A proline set into a helix marks this site on a bacterial phage tail assembly protein, offering its nonpolar ring to the binder, a three-helix miniprotein of 65 residues. All structures and binding effects described here were inferred by computation, and none was measured.

Target: MDKSRILTSNAPVAREVTFSDGTTETVHFKQVSAGQVRRWRAAEASSDEDERCFSMQRLVAASLCDADGKPVITEAESANLTPTGLTDLFPHVVAVAGIGADQKKSLPSADASTSAAS

Starting binder: MFFFSDKSLRIAREKFERFQDYFERKGKEKLEEAEKIFKEIEEALKKNPNLFADYFAAILAYIIN

The two are predicted to dock like this:
Amino acid sequence: MDKSRILTSNAPVAREVTFSDGTTETVHFKQVSAGQVRRWRAAEASSDEDERCFSMQRLVAASLCDADGKPVITEAESANLTPTGLTDLFPHVVAVAGIGADQKKSLPSADASTSAAS
Amino acid sequence: MFFFSDKSLRIAREKFERFQDYFERKGKEKLEEAEKIFKEIEEALKKNPNLFADYFAAILAYIIN
């Protein structure tokens, strides 16, 4: 069995990122592993404030890479992401990983305009 | 007991508010949609707080699209 069928791709995905200053750059993201996604979900549900506060940043560190797939920042460095650095990058991490695709189908607002009109 | 108390709902709201500038840059219509969705998600989080991560990711996936 070819391992590539069941392991994450090392292939970076190029995304156009528009930063808060209006500039656009090509930034690379790799698909995070199932373990990293589970770690992020667990951190978001944690009773530990630091786990909740840094969960997104750690996932950015796992995904953000150069064109060769090498990490651009360490997990420790990700704790120092600026607020806009985090918000400019994290949506692309989600998009590349496909996180939340099932929940997008079940978002409550999908039905709101048809049911609430009465 | 659950880890998502009233404190956890406040944290979820704070995380959403951090992304308000991002949503505004996507456009006023996108910001209004994101706010509407988040208000509805707050009700779902009262029932099952463990789903915050997945619901928040779904908002982002919806808006970036």

That proline, Pro91, initially lay against binder Phe19 and Tyr22 from helix 1, Leu60 from helix 3 and Ile64 near the C-terminus. Each candidate was made from the incumbent, the best design up to that point.

## Candidate 1: Glu33Lys

Glu33Lys, in helix 2, left predicted affinity essentially unchanged. Neither side chain made a lasting target contact, which probably explains why the charge reversal was tolerated. Binder Arg18 picked up target Leu86, but the starting design remained the incumbent.

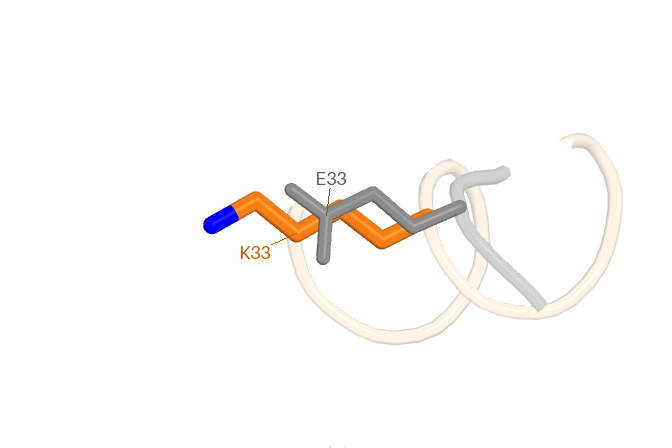
Glu33Lys, with the old side chain gray and the new orange; target residues, blue in close-ups, are too distant to appear. Dashes in these pictures mark polar contacts in a single prediction; the text goes by what most predictions agree on, which may be fewer bonds.

## Candidate 2: Phe19Gln + Phe52Arg

Phe19Gln + Phe52Arg was predicted to diminish binding sharply. Phe19 had rested on target Met56, Thr87, Phe90 and Pro91, whereas Phe52, in helix 3, only grazed target Glu44. No reliable pose emerged. A polar amide on that largely nonpolar patch seems the likelier culprit, though the substitutions were not separated.

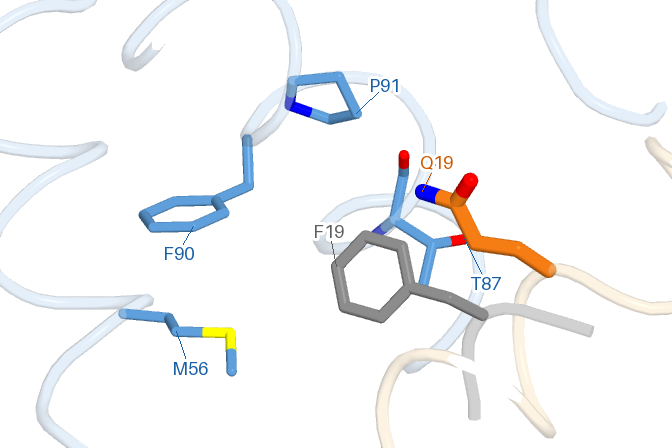
Phe19Gln overlaid on the incumbent's pose, with target Met56, Thr87, Phe90 and Pro91.

## Candidate 3: Ala61Leu

Ala61Leu, in helix 3, was predicted to boost binding greatly. The alanine had scarcely reached target Ile99 and Lys104; leucine nestled against Val94, Ala95, Gly100, Ala101 and Lys104. Its branched hydrocarbon apparently filled space that a methyl group left empty. Nearby, binder Tyr62 gained a hydrogen bond to the backbone of target Ala110. This became the incumbent.

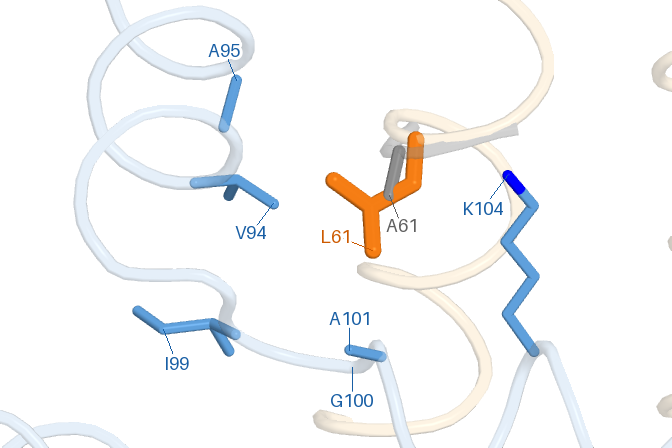
Ala61Leu among target Val94, Ala95, Ile99, Gly100, Ala101 and Lys104.

## Candidate 4: Lys15Tyr + Glu40Ile + Asn48Glu

With Lys15Tyr + Glu40Ile + Asn48Glu, predicted affinity was lower. In helix 1, tyrosine exchanged the salt bridge to target Glu44 for a hydrogen bond. In helix 2, isoleucine still touched target Pro108 but lost Glu40's hydrogen bonds to Ser109. Loop position 48 stayed unengaged. Either polar loss could have contributed.

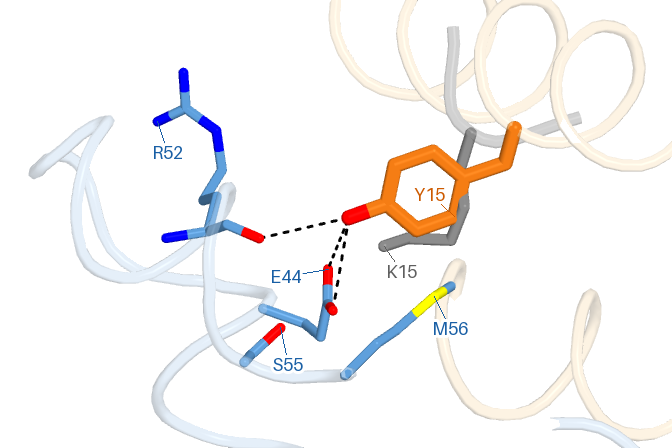
Lys15Tyr beside target Glu44, Arg52, Ser55 and Met56.

## Candidate 5: Ala53Ser + Ala58Leu + Leu61Ala

The predicted effect of Ala53Ser + Ala58Leu + Leu61Ala, all in helix 3, was strongly negative. Ser53 stayed against target Trp40 and Glu44, and Leu58 reached Gly100, Lys104 and Leu107, but Ala61 retained only Ala95. Undoing the earlier gain probably mattered, and added bulk one turn away evidently did not compensate.

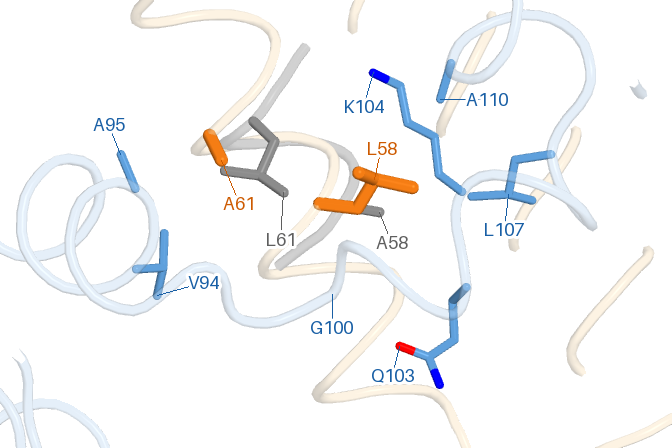
Ala58Leu and Leu61Ala near target Val94, Ala95, Gly100, Lys104 and Leu107.

## Candidate 6: Phe19Leu

Phe19Leu alone gave much lower predicted affinity. Leucine kept target Thr87 but lost Met56, Phe90 and Pro91. Hydrophobicity was apparently insufficient without the reach and flat face of the ring.

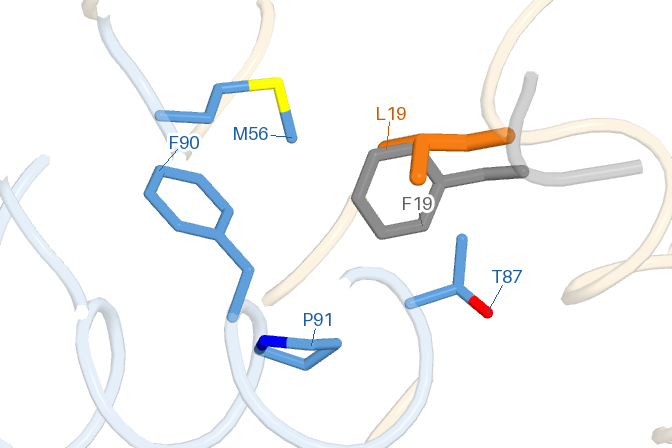
Phe19Leu with target Met56, Thr87, Phe90 and Pro91.

## Candidate 7: Lys7Leu

Lys7Leu, in helix 1, was predicted to diminish binding severely, and the binder could no longer be placed with confidence. Lys7 had no persistent target contact in the incumbent, so the contacts do not explain this result.

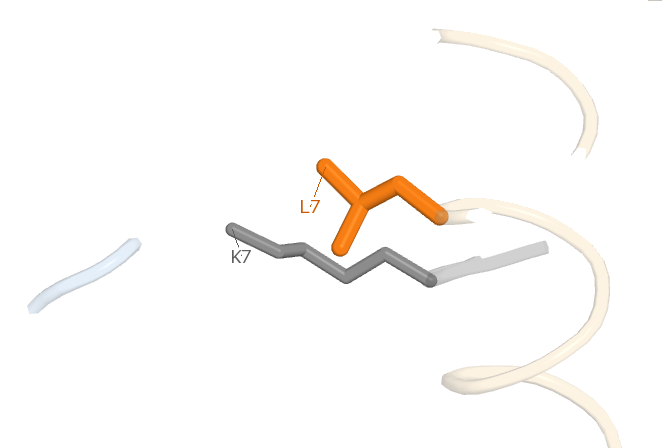
Lys7Leu, with no target residue near enough to draw.

## Candidate 8: Tyr22Gln + Arg25Thr + Asp54Glu

Tyr22Gln + Arg25Thr + Asp54Glu had a large negative predicted effect. Tyr22 had covered target Thr87 and Pro91, while Arg25 in helix 1 and Asp54 in helix 3 had formed salt bridges with target Asp88 and Arg41, respectively. The substitutions removed a ring and a positive charge, but the pose was uncertain and no single cause could be assigned.

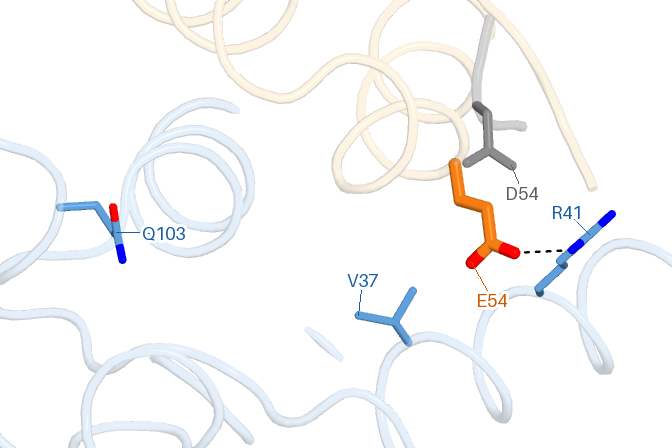
Asp54Glu near target Val37, Arg41 and Gln103.

## Candidate 9: Phe19Leu + Arg25Tyr + Asp54Asn

Predicted affinity was far lower for Phe19Leu + Arg25Tyr + Asp54Asn, which lacked a dependable pose. Phe19Leu had already been costly alone, and neutralizing the partners of target Asp88 and Arg41 may have added to the loss.

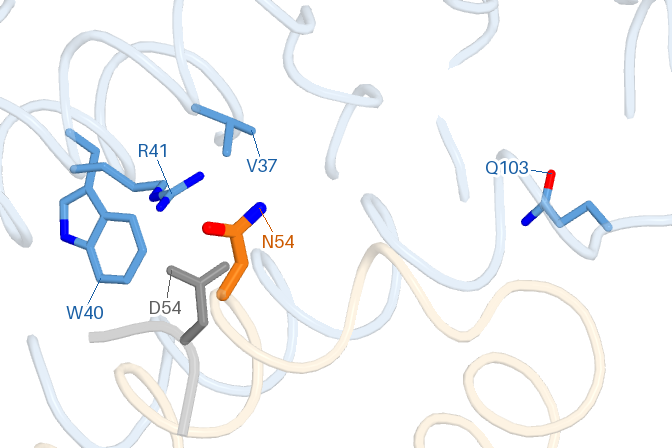
Asp54Asn near target Val37, Trp40, Arg41 and Gln103.

## Candidate 10: Leu60Phe

Leu60Phe was predicted to diminish binding substantially. Both side chains met target Phe90, Pro91 and Val94, so the contacts offer no explanation. Possibly the larger, rigid ring fitted less comfortably between the helices.

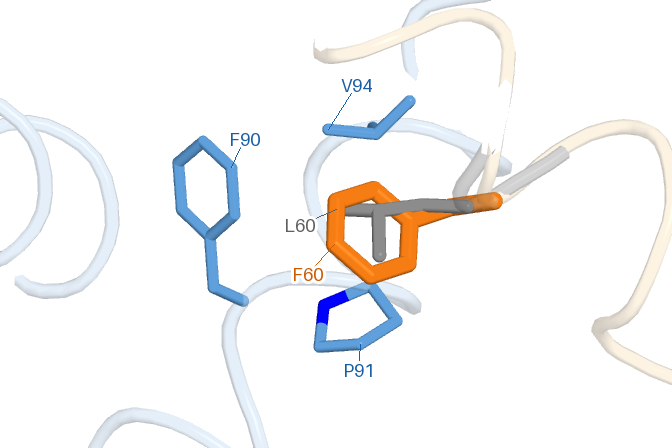
Leu60Phe against target Phe90, Pro91 and Val94.

## Candidate 11: Phe19Leu + Glu40Tyr

For Phe19Leu + Glu40Tyr, the predicted effect was heavily negative, with no trustworthy placement. Gone were both the Phe19 ring and the carboxylate of Glu40, a residue that had hydrogen-bonded to target Ser109. The first loss could suffice, leaving the role of Tyr40 unknown.

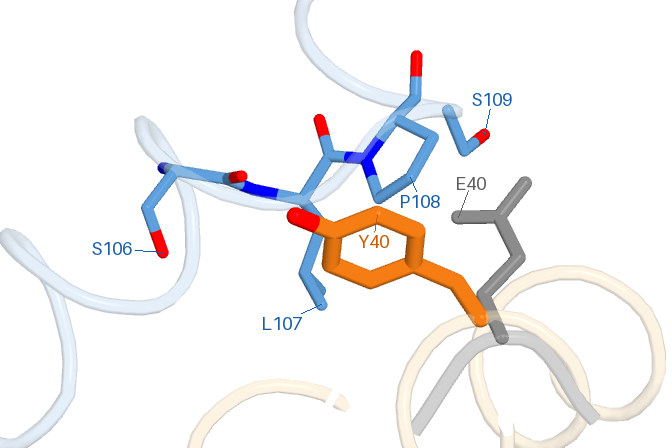
Glu40Tyr overlaid on the incumbent's pose, beside target Ser106, Leu107, Pro108 and Ser109.

## Candidate 12: Arg18Phe + Ile64Gln

Arg18Phe + Ile64Gln gave higher predicted affinity. Arg18, in helix 1, had only brushed the target; phenylalanine settled onto Met56, Pro83, Leu86 and Thr87, a mostly nonpolar surface suited to a ring. Gln64 gave up target His92 and Ala95 but hydrogen-bonded to target Arg15 and the Pro91 backbone. Either substitution could have helped, and both joined Leu61 in the new incumbent.

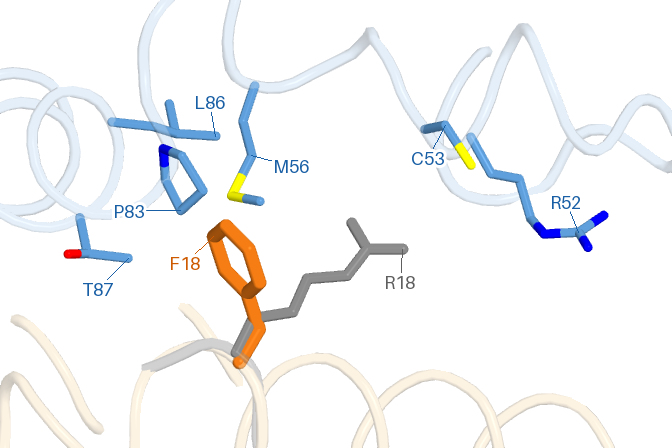
Arg18Phe among target Arg52, Cys53, Met56, Pro83, Leu86 and Thr87.

## Candidate 13: Lys15Ile

Lys15Ile was predicted to diminish binding drastically, and no credible pose remained. The binder's lysine had paired with target Glu44. Isoleucine offers that carboxylate neither a charge nor a hydrogen bond, a plausible reason for the loss.

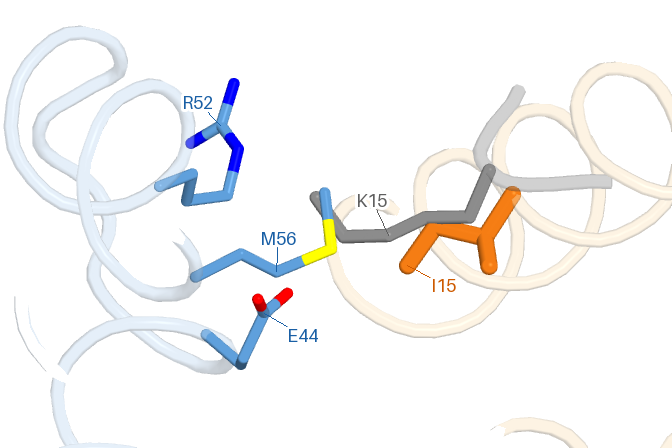
Lys15Ile overlaid on the incumbent's pose, with target Glu44, Arg52 and Met56.

## Candidate 14: Arg25Met + Asp54Ser + Tyr62Ile

Arg25Met + Asp54Ser + Tyr62Ile left predicted affinity much lower and the pose unresolved. It removed the charges facing target Asp88 and Arg41, along with a helix 3 ring that had lain against target Lys104, Ser109 and Ser113. Their separate costs could not be distinguished.

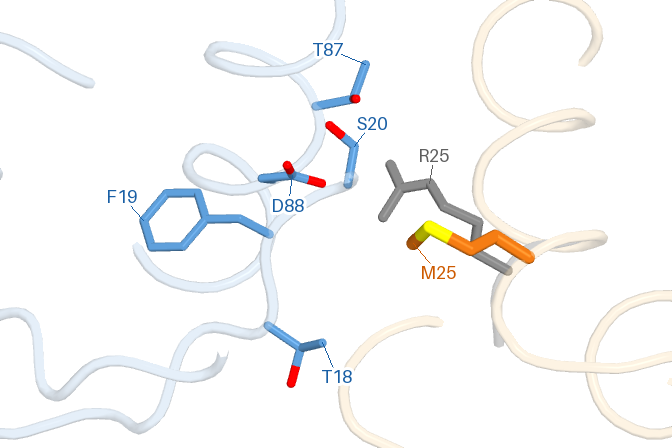
Arg25Met overlaid on the incumbent's pose, near target Ser20, Thr87 and Asp88.

## Candidate 15: Met1Asn + Lys15Arg + Gln64Val

The predicted effect of Met1Asn + Lys15Arg + Gln64Val was positive. Binder Arg15 kept the salt bridge to target Glu44 and added a hydrogen bond to the Arg52 backbone, as a longer side chain with several donors can. Val64 traded glutamine's hydrogen bonds for packing against target His92 as well as Pro91. Position 1 had no stable contact before or after. None was tested alone, and all three entered the incumbent.

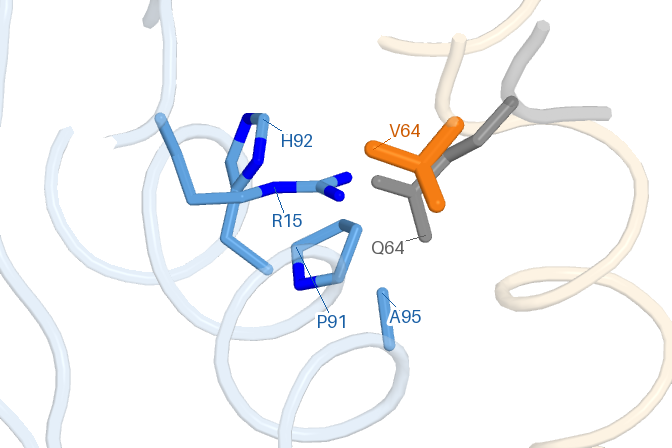
Gln64Val beside target Arg15, Pro91, His92 and Ala95.

## Candidate 16: Phe19Trp + Asp54Glu + Tyr55Phe

Phe19Trp + Asp54Glu + Tyr55Phe was predicted to diminish binding greatly. Trp19 kept phenylalanine's partners and Glu54 kept the salt bridge to target Arg41, while Phe55, in helix 3, held target Gln103 but lost Leu107. Binder Lys36 and Ile37 also slipped off target Ser109. These modest changes hardly explain the drop, though extra bulk may have strained the fit.

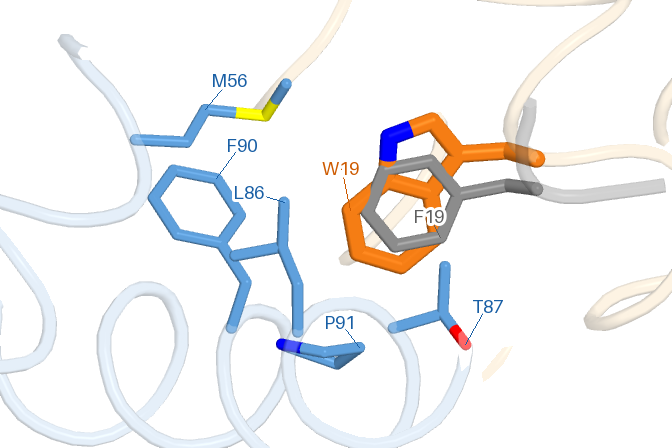
Phe19Trp among target Met56, Leu86, Thr87, Phe90 and Pro91.

## Candidate 17: Phe19Leu + Leu51Glu

With Phe19Leu + Leu51Glu, predicted affinity was far lower. Glu51, in a loop, turned a glancing contact with target Gln103 into a hydrogen bond, but Leu19 again reached only Thr87. The lost aromatic packing probably dominated.

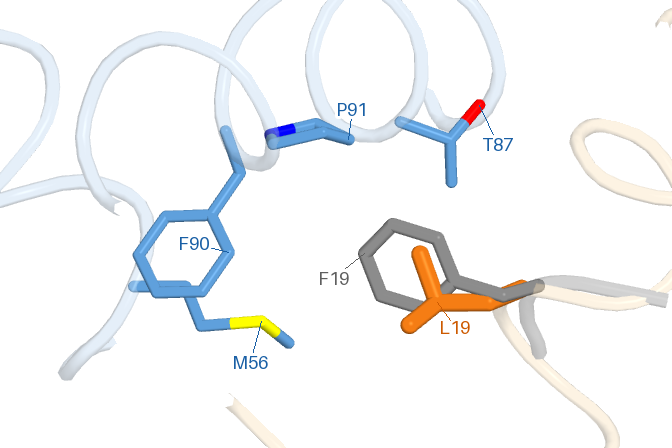
Phe19Leu beside target Met56, Thr87, Phe90 and Pro91.

## What the target wants

Candidate 15 was the best design overall, carrying Met1Asn + Lys15Arg + Arg18Phe + Ala61Leu + Ile64Val relative to the start. Its interface was confidently modelled, and its predicted affinity was far higher than the starting binder's.

Final binder: NFFFSDKSLRIARERFEFFQDYFERKGKEKLEEAEKIFKEIEEALKKNPNLFADYFAAILLYIVN

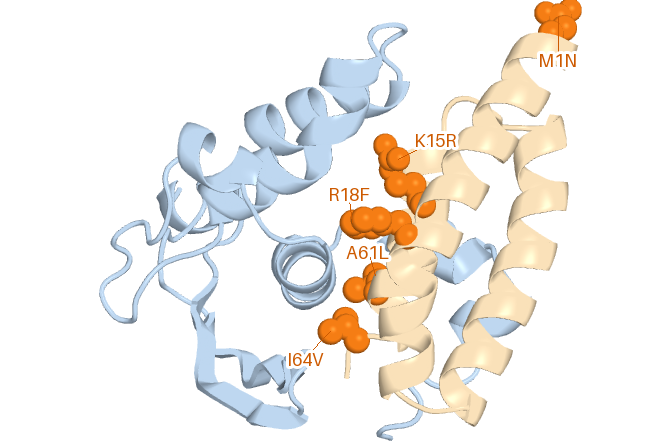
The final complex, with the target pale blue, the binder pale orange and side chains differing from the start as orange spheres.

The predictions favor closely fitted nonpolar side chains around the target's Pro91 helix. The clearest preferences were phenylalanine at binder position 19, spanning target Met56 to Pro91, leucine at 60 against Phe90 and Val94, and leucine at 61 toward Ala95 and Lys104. Phenylalanine at 18 and valine at 64 were favored only within combinations.

Around that core, the predictions favor arginine or lysine at binder position 15, facing target Glu44. Grouped substitutions gave weaker support for keeping binder Tyr22 and Tyr62, and for pairing binder Arg25, Asp54 and Glu40 with target Asp88, Arg41 and Ser109, respectively. The predictions argue against losing the ring at 19, adding one at 60, shrinking 61, stripping the salt bridges or replacing Lys7 with leucine.